# A minibinder against a Nitrospira DUF4258 protein

An arginine stands on one strand of the site, offering a long side chain and a positive charge beside a patch of tyrosines and other hydrophobic residues. The target is a DUF4258 domain-containing protein from an unclassified Nitrospira, and the binder is an 81-residue helical miniprotein. All structures and binding outcomes here are computed predictions, and none comes from an assay.

Target sequence: MATSPIENIIYASPEKLREIYKKSQYPKLIREGKLTREILKDNELDAERLNETDFPSGTRTQTIIYYDFSNAELYVKVHQYVLPNGNIAGSGKPDPKVIVHNGIRYCFASPGSDLLQQT

Starting binder: NVNFNDLDMSKVDPKEFFKLTLKEVLELFKKAAKKNNLSADELDKKLTESLKKPIKELGDDDYVALFVTVKVLMHEFKKQQ

A model of the two together, with the target as the first chain:
Amino acid sequence: MATSPIENIIYASPEKLREIYKKSQYPKLIREGKLTREILKDNELDAERLNETDFPSGTRTQTIIYYDFSNAELYVKVHQYVLPNGNIAGSGKPDPKVIVHNGIRYCFASPGSDLLQQT
Amino acid sequence: NVNFNDLDMSKVDPKEFFKLTLKEVLELFKKAAKKNNLSADELDKKLTESLKKPIKELGDDDYVALFVTVKVLMHEFKKQQ
Repeated sequence: MATSPIENIIYASPEKLREIYKKSQYPKLIREGKLTREILKDNELDAERLNETDFPSGTRTQTIIYYDFSNAELYVKVHQYVLPNGNIAGSGKPDPKVIVHNGIRYCFASPGSDLLQQT
Repeated sequence: NVNFNDLDMSKVDPKEFFKLTLKEVLELFKKAAKKNNLSADELDKKLTESLKKPIKELGDDDYVALFVTVKVLMHEFKKQQ
């Protein structure tokens, strides 16, 4: 089911989600430790995945949710690869997958997905 | 694994939470609400208000919203004790 007004969900490309995240207060709130952090996934990449990505051995895939106990409309779920040296791979910044901004829930959709062609 | 007999939603391991079906999650919320003196009708009302859709219409894309909503509600109920 594509986005509907009653569900208040918009599917967005990775680029759009990064734009929303960068303009939001989430980076500041996270940096200042103002959001509760919960790790949903934290695994070392296996050999198949390392071969696909050219990441060094010891790289970890992480999915993290940041939220606020006083506001159910304030949360972001991010994904990141963490290199053995502790740095985030790629752009050096987490990739938002779900973000609530101005009362709208934005959710990741793959480039070329039918979900991106609907509003 | 999530322990149905000692359910404290503030202590639920998020990794295990996202392995559950939506039905299993809703059953856990009903049990947690009962332990916190919140009726099933009150829980349904609060979840519907927060998620902006009826509980029966929840799907996989609502999981993160549901997780956050439950954490906020349980925190709120704990404060009222």

At the start, binder helix 4 lies across target Ile65, Tyr67, Phe69 and Tyr75, and its Asp62 forms a salt bridge with target Arg105. Binder helix 1 touches target Glu38 and Leu40. Every replacement is in the binder, and each candidate is built from and compared with the current lead, the best design so far.

## The periphery and the flanking helices

Leu22Gln/Lys35Glu/Glu76Ile is a predicted improvement on the starting design. None of these positions touches the target steadily, before or after. Elsewhere, binder Phe18 gains packing on target Ile65, while binder Lys52 picks up target Ile9 and a hydrogen bond to the backbone of target Gly103. The effect seems indirect and cannot be assigned to one replacement. All three carry forward in the new lead.

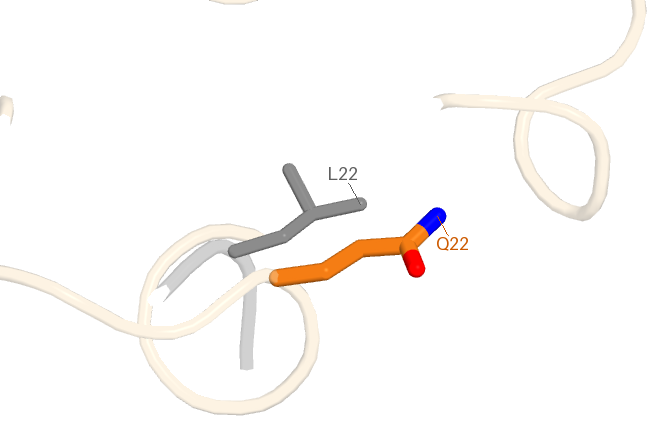
Leu22Gln, with no target residue near enough to draw; close-ups show old side chains in gray, new ones in orange and target residues in blue. Throughout, dashed lines are the polar contacts of just the one model drawn; the description keeps to bonds found in a majority of the models.

Pro14Asn/Leu51Gln severely compromises predicted affinity. In the lead, binder Pro14 rests on target Glu38 and Leu40, and binder Leu51 makes a backbone hydrogen bond to target Arg105. The candidate has no reliable placement on the target, so new contacts cannot be read. Both side chains become polar, which may weaken packing.

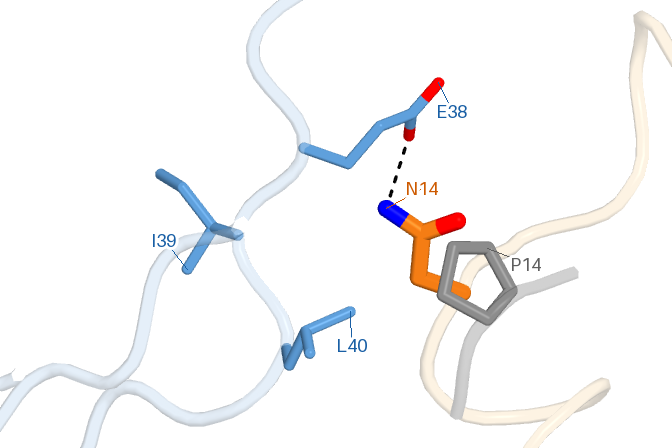
Pro14Asn beside target Glu38, Ile39 and Leu40.

If Phe18Leu/Leu51Phe is made, the binder is expected to bind far worse. No convincing complex emerges. Leucine may cover target Leu40 and Ile65 less fully than the ring of binder Phe18, while extra bulk at position 51 could displace the backbone that bonds to target Arg105.

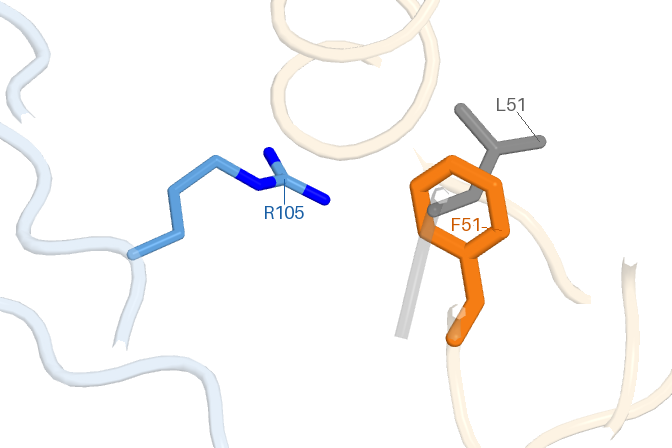
Leu51Phe, overlaid on the lead's pose, near target Arg105.

## Helix 4 and the hydrophobic patch

Phe18Glu/Asp61Glu/Phe67Leu is a predicted regression from the current lead. Binder Glu18 gives up the hydrophobic contacts and only grazes target Lys41 and Lys77. Binder Glu61 keeps the backbone hydrogen bond to target Arg105 but loses its packing and hydrogen bond with target Tyr11. Binder Leu67 keeps target Ile65, exchanging target Glu38 and Tyr67 for Leu40.

The pose shifts, and further contacts go, including binder Val64 on target Ile65. Losing two aromatic rings plausibly leaves the patch less well covered.

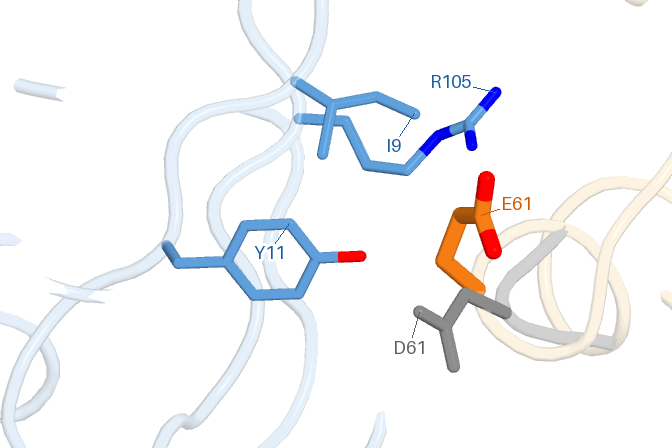
Asp61Glu with target Ile9, Tyr11 and Arg105.

Pro14Leu/Val68Ile sharply lowers predicted affinity. The binding mode becomes uncertain, although both positions stay nonpolar. Binder Val68 packs against target Tyr67 and Tyr75, where an added carbon may not fit, but the replacement at 14 could also be responsible.

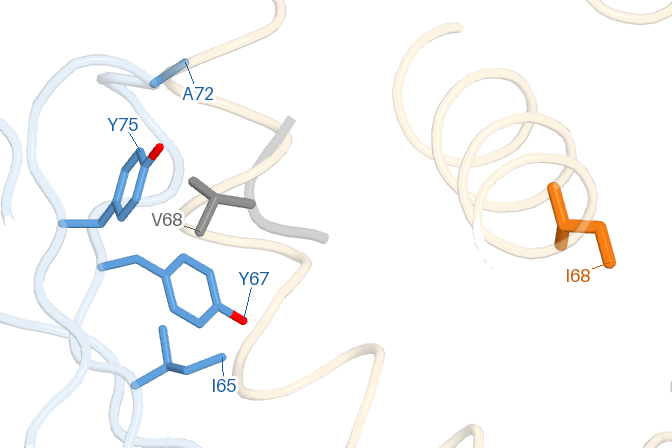
Val68Ile, overlaid on the lead's pose, among target Ile65, Tyr67, Ala72 and Tyr75.

With Val68Thr/Lys71Pro, the binder is expected to bind much worse. It finds no dependable pose. Threonine puts a hydroxyl where valine offers the target's tyrosines a methyl group. Proline removes the long chain that binder Lys71 lays on target Tyr67 and Phe69, and probably distorts helix 4, since it cannot donate a backbone hydrogen bond.

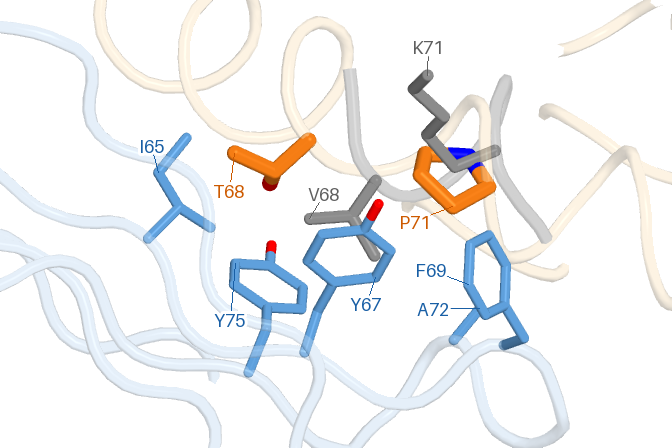
Val68Thr/Lys71Pro, overlaid on the lead's pose, facing target Tyr67, Phe69 and Tyr75.

Phe18Ile/Lys52Gln/Val64Lys is a large predicted step back. Its position on the target is unresolved. Binder Val64 nestles among target Ile65, Tyr75, Lys77 and Val98, so a lysine there would probably bury a charge near another positive one. The candidate also removes the ring at 18 and the charge with which binder Lys52 pairs to target Glu73.

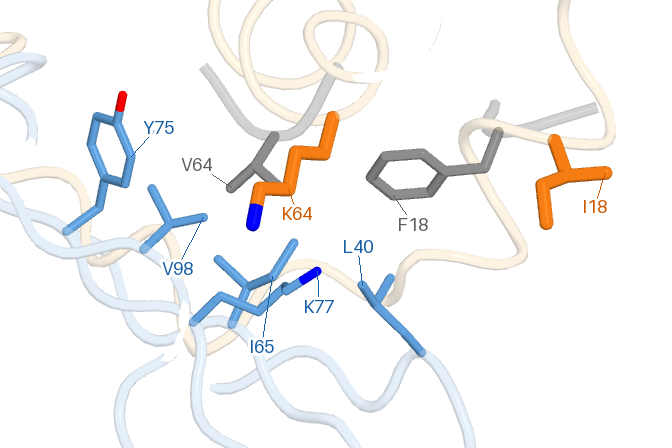
Val64Lys and Phe18Ile, overlaid on the lead's pose, with target Leu40, Ile65, Tyr75, Lys77 and Val98.

## Around target Arg105 and Phe69

Gly59Asp/Ala65Lys heavily compromises modelled affinity. No credible docking remains. Binder Ala65 packs on target Arg105, where lysine would bring both bulk and a like charge. Binder Gly59 has no steady target contact, though its loop may depend on glycine's flexibility.

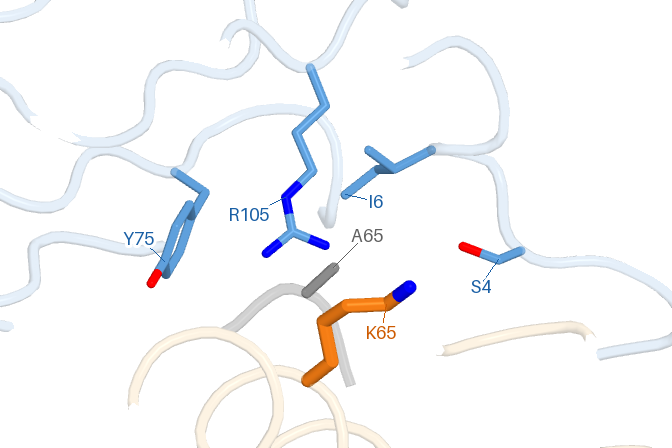
Ala65Lys near target Ile6, Tyr75 and Arg105.

If Pro14Gln/Lys71Arg/Val72Ala is made, predicted binding is far weaker. The binder no longer settles in a clear position. Alanine offers less surface than binder Val72 to target Phe69 and Ala72, and arginine keeps the charge of binder Lys71 but changes its shape. With position 14 altered too, the cause stays open.

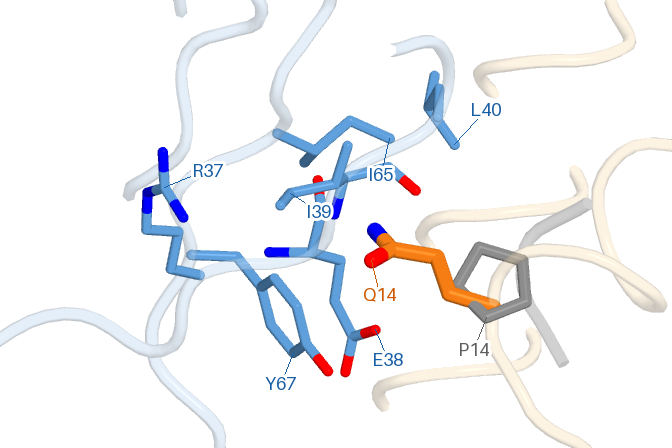
Pro14Gln, overlaid on the lead's pose, near target Glu38, Ile39 and Leu40.

Ser50Thr/Ala65Ile falls far below the current lead in the predictions. Its pose is also uncertain. Binder Ser50 only brushes target Ala72 and Glu73, which makes crowding of target Arg105 by isoleucine a tempting explanation. Because isoleucine is uncharged, size may matter at 65 apart from charge.

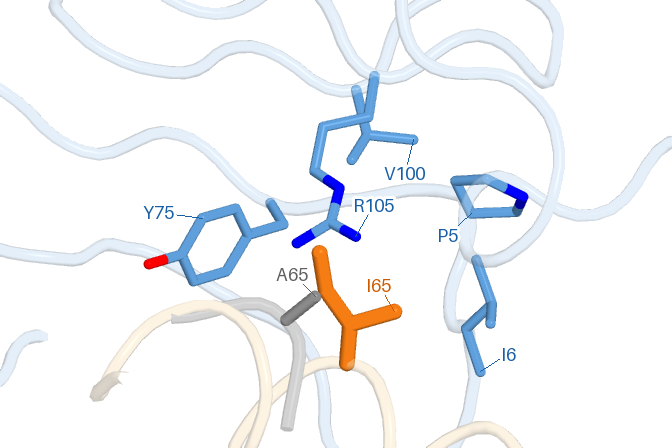
Ala65Ile with target Ile6, Tyr75, Val100 and Arg105.

Leu51Gln/Asp61Val/Ala65Trp greatly reduces predicted affinity. No trustworthy arrangement results. All three original residues touch target Arg105. Valine cannot make the side-chain hydrogen bond that aspartate offers target Tyr11, and tryptophan probably overfills the space at 65.

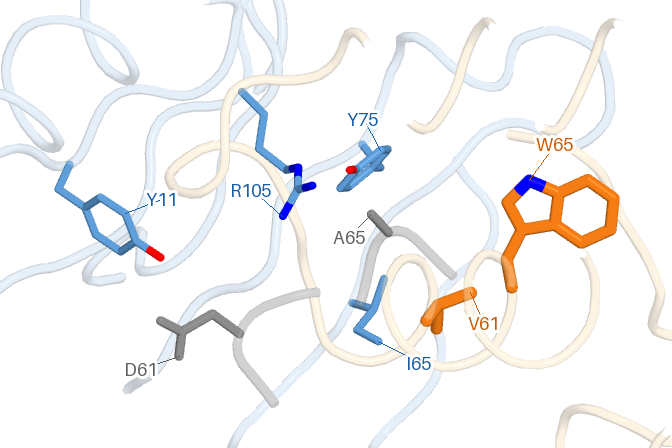
Asp61Val and Ala65Trp, overlaid on the lead's pose, with target Tyr11, Tyr75 and Arg105.

Given Glu49Lys/Leu51Phe/Asp62His, the binder is expected to bind far worse. Its placement is ambiguous. Histidine removes the negative charge that binder Asp62 pairs with target Arg105, a likely cost. Binder Glu49 has only a glancing contact with target Glu73, and phenylalanine at 51 again appears with other changes, so their shares are unknown.

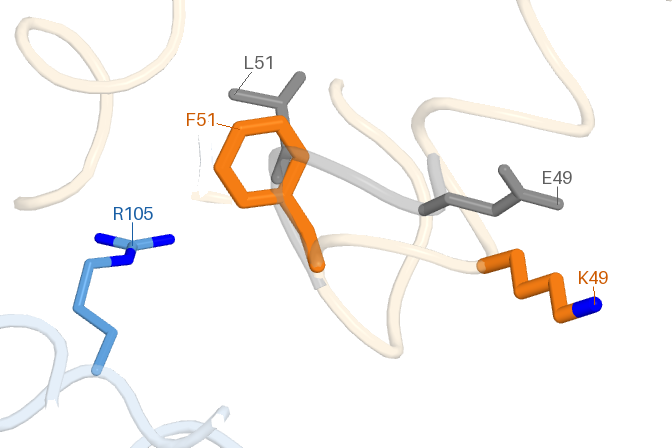
Leu51Phe and Glu49Lys, overlaid on the lead's pose, with target Arg105.

## The contacts with target Ile65 and Tyr67

Lys53Trp/Phe67Asn/Val72Ser is a major predicted regression. The complex is poorly defined. Binder Lys53 hardly reaches target Ile9, but binder Phe67 covers target Glu38, Ile65 and Tyr67, and binder Val72 meets target Phe69 and Ala72. Small polar side chains probably suit these largely nonpolar surfaces badly.

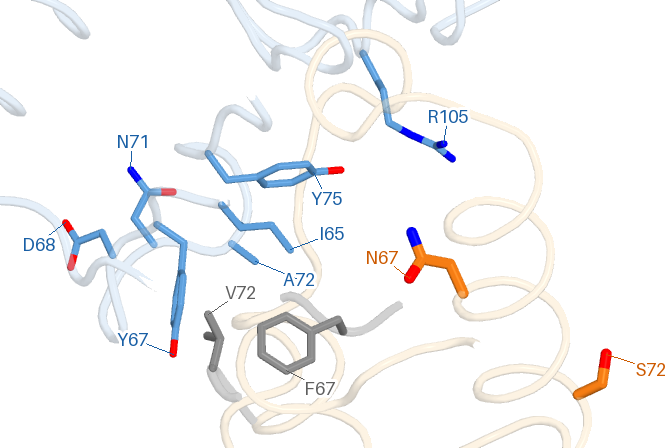
Val72Ser and Phe67Asn, overlaid on the lead's pose, with target Ile65, Tyr67 and Ala72.

Val64Ile/Ala65Val/Phe67Leu severely weakens predicted affinity. Even these conservative replacements leave no reliable pose. They add bulk against target Tyr75 and Arg105 and remove the ring beside target Tyr67, suggesting that helix 4 needs the right shape as well as hydrophobicity.

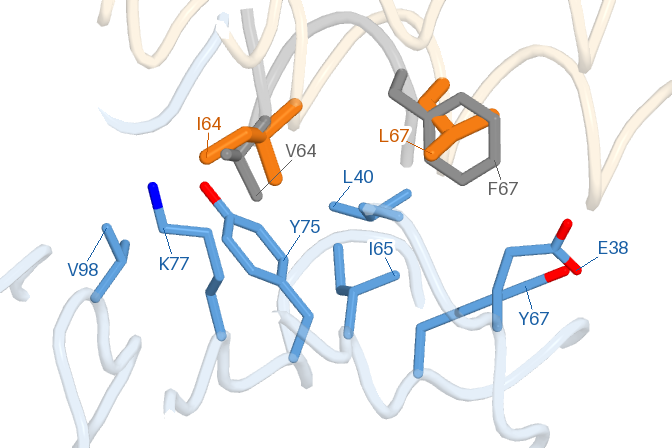
Val64Ile and Phe67Leu with target Ile65, Tyr67, Tyr75 and Val98.

## Helices 1 and 3 and the target's Glu38 strand

If Pro14Phe/Pro54Ala is made, the binder is predicted to bind far better. Neither new residue touches the target steadily, so the packing of position 14 on target Glu38 and Leu40 is gone. The pose shifts: binder Phe18 leaves target Leu40 and Ile65, and binder Leu51 loses its bond to target Arg105.

Binder Lys52 now packs on target Glu38, forms a salt bridge with it and hydrogen bonds to the backbone of target Ile39. Removing two prolines may let the helices settle differently, though neither replacement is tested alone. Both carry forward in the new lead.

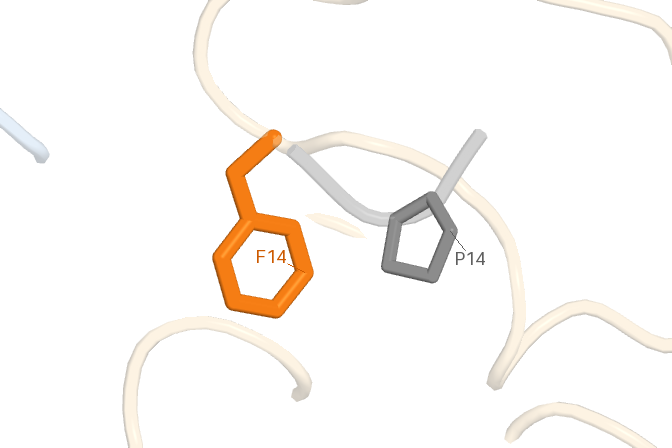
Pro14Phe, with the earlier binder overlaid on the candidate's pose and no target residue close enough to draw.

Phe14Lys/Lys30Arg leaves predicted binding about level with the current lead, which stays. Neither position has a steady target contact in either design. The ring at 14 therefore seems dispensable in this pose.

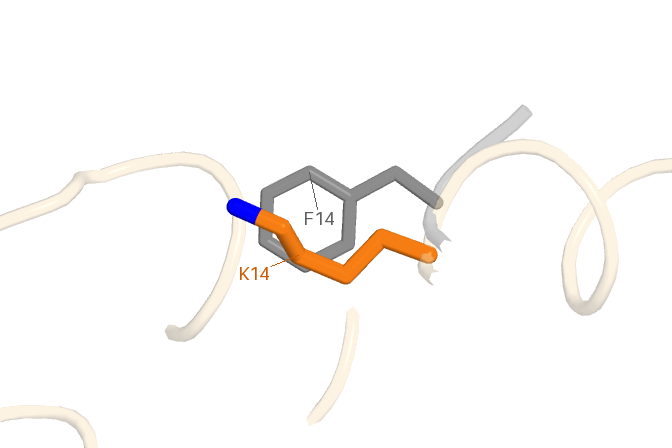
Phe14Lys, with no target residue within drawing range.

Phe18Leu/Lys52Trp strongly compromises predicted affinity. Binder position 18 trades packing on target Thr3 for Glu7. Binder Trp52 still packs on target Leu40, but loses the contacts with target Glu38 and the hydrogen bond to target Ile39. Losing the lysine's charged tip is a likely cause, although Phe18Leu may contribute.

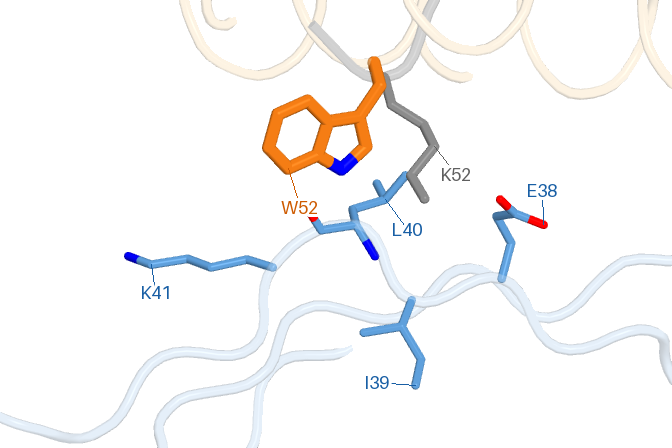
Lys52Trp beside target Glu38, Ile39, Leu40 and Lys41.

## What the target wants

The best design carries Leu22Gln/Lys35Glu/Glu76Ile and Pro14Phe/Pro54Ala. Its modelled interface is confident, and it is predicted to bind far better than the starting binder.

Final binder: NVNFNDLDMSKVDFKEFFKLTQKEVLELFKKAAKENNLSADELDKKLTESLKKAIKELGDDDYVALFVTVKVLMHIFKKQQ

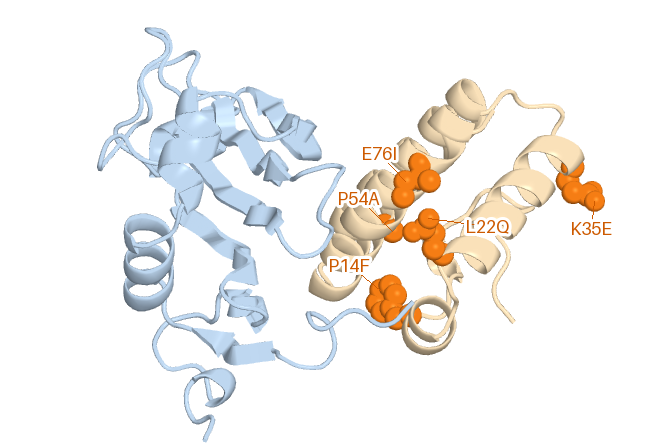
The final complex, with the target pale blue, the binder pale orange and side chains that differ from the start as orange spheres.

The predictions favor a closely fitted helix 4. Binder Val64 and Val68 supply compact nonpolar side chains for target Ile65, Tyr67 and Tyr75, with an aromatic ring alongside at binder Phe67. Binder Lys71, Val72 and His75 pack around target Phe69.

At the edges, they favor complementary charges: binder Asp61 with target Lys77, binder Asp62 with target Arg105, and binder Lys52 with target Glu38. Binder Lys52 and Ile55 also cover target Leu40. The predicted gains come from replacing residues that end up outside the interface, including the prolines at 14 and 54.

Because replacements come in groups, the cautions are inferences. The predictions argue against extra bulk at binder positions 64, 65 and 68, polar substitutes on the hydrophobic patch, proline within helix 4, and giving up Phe18 or the charges at 52, 61 and 62.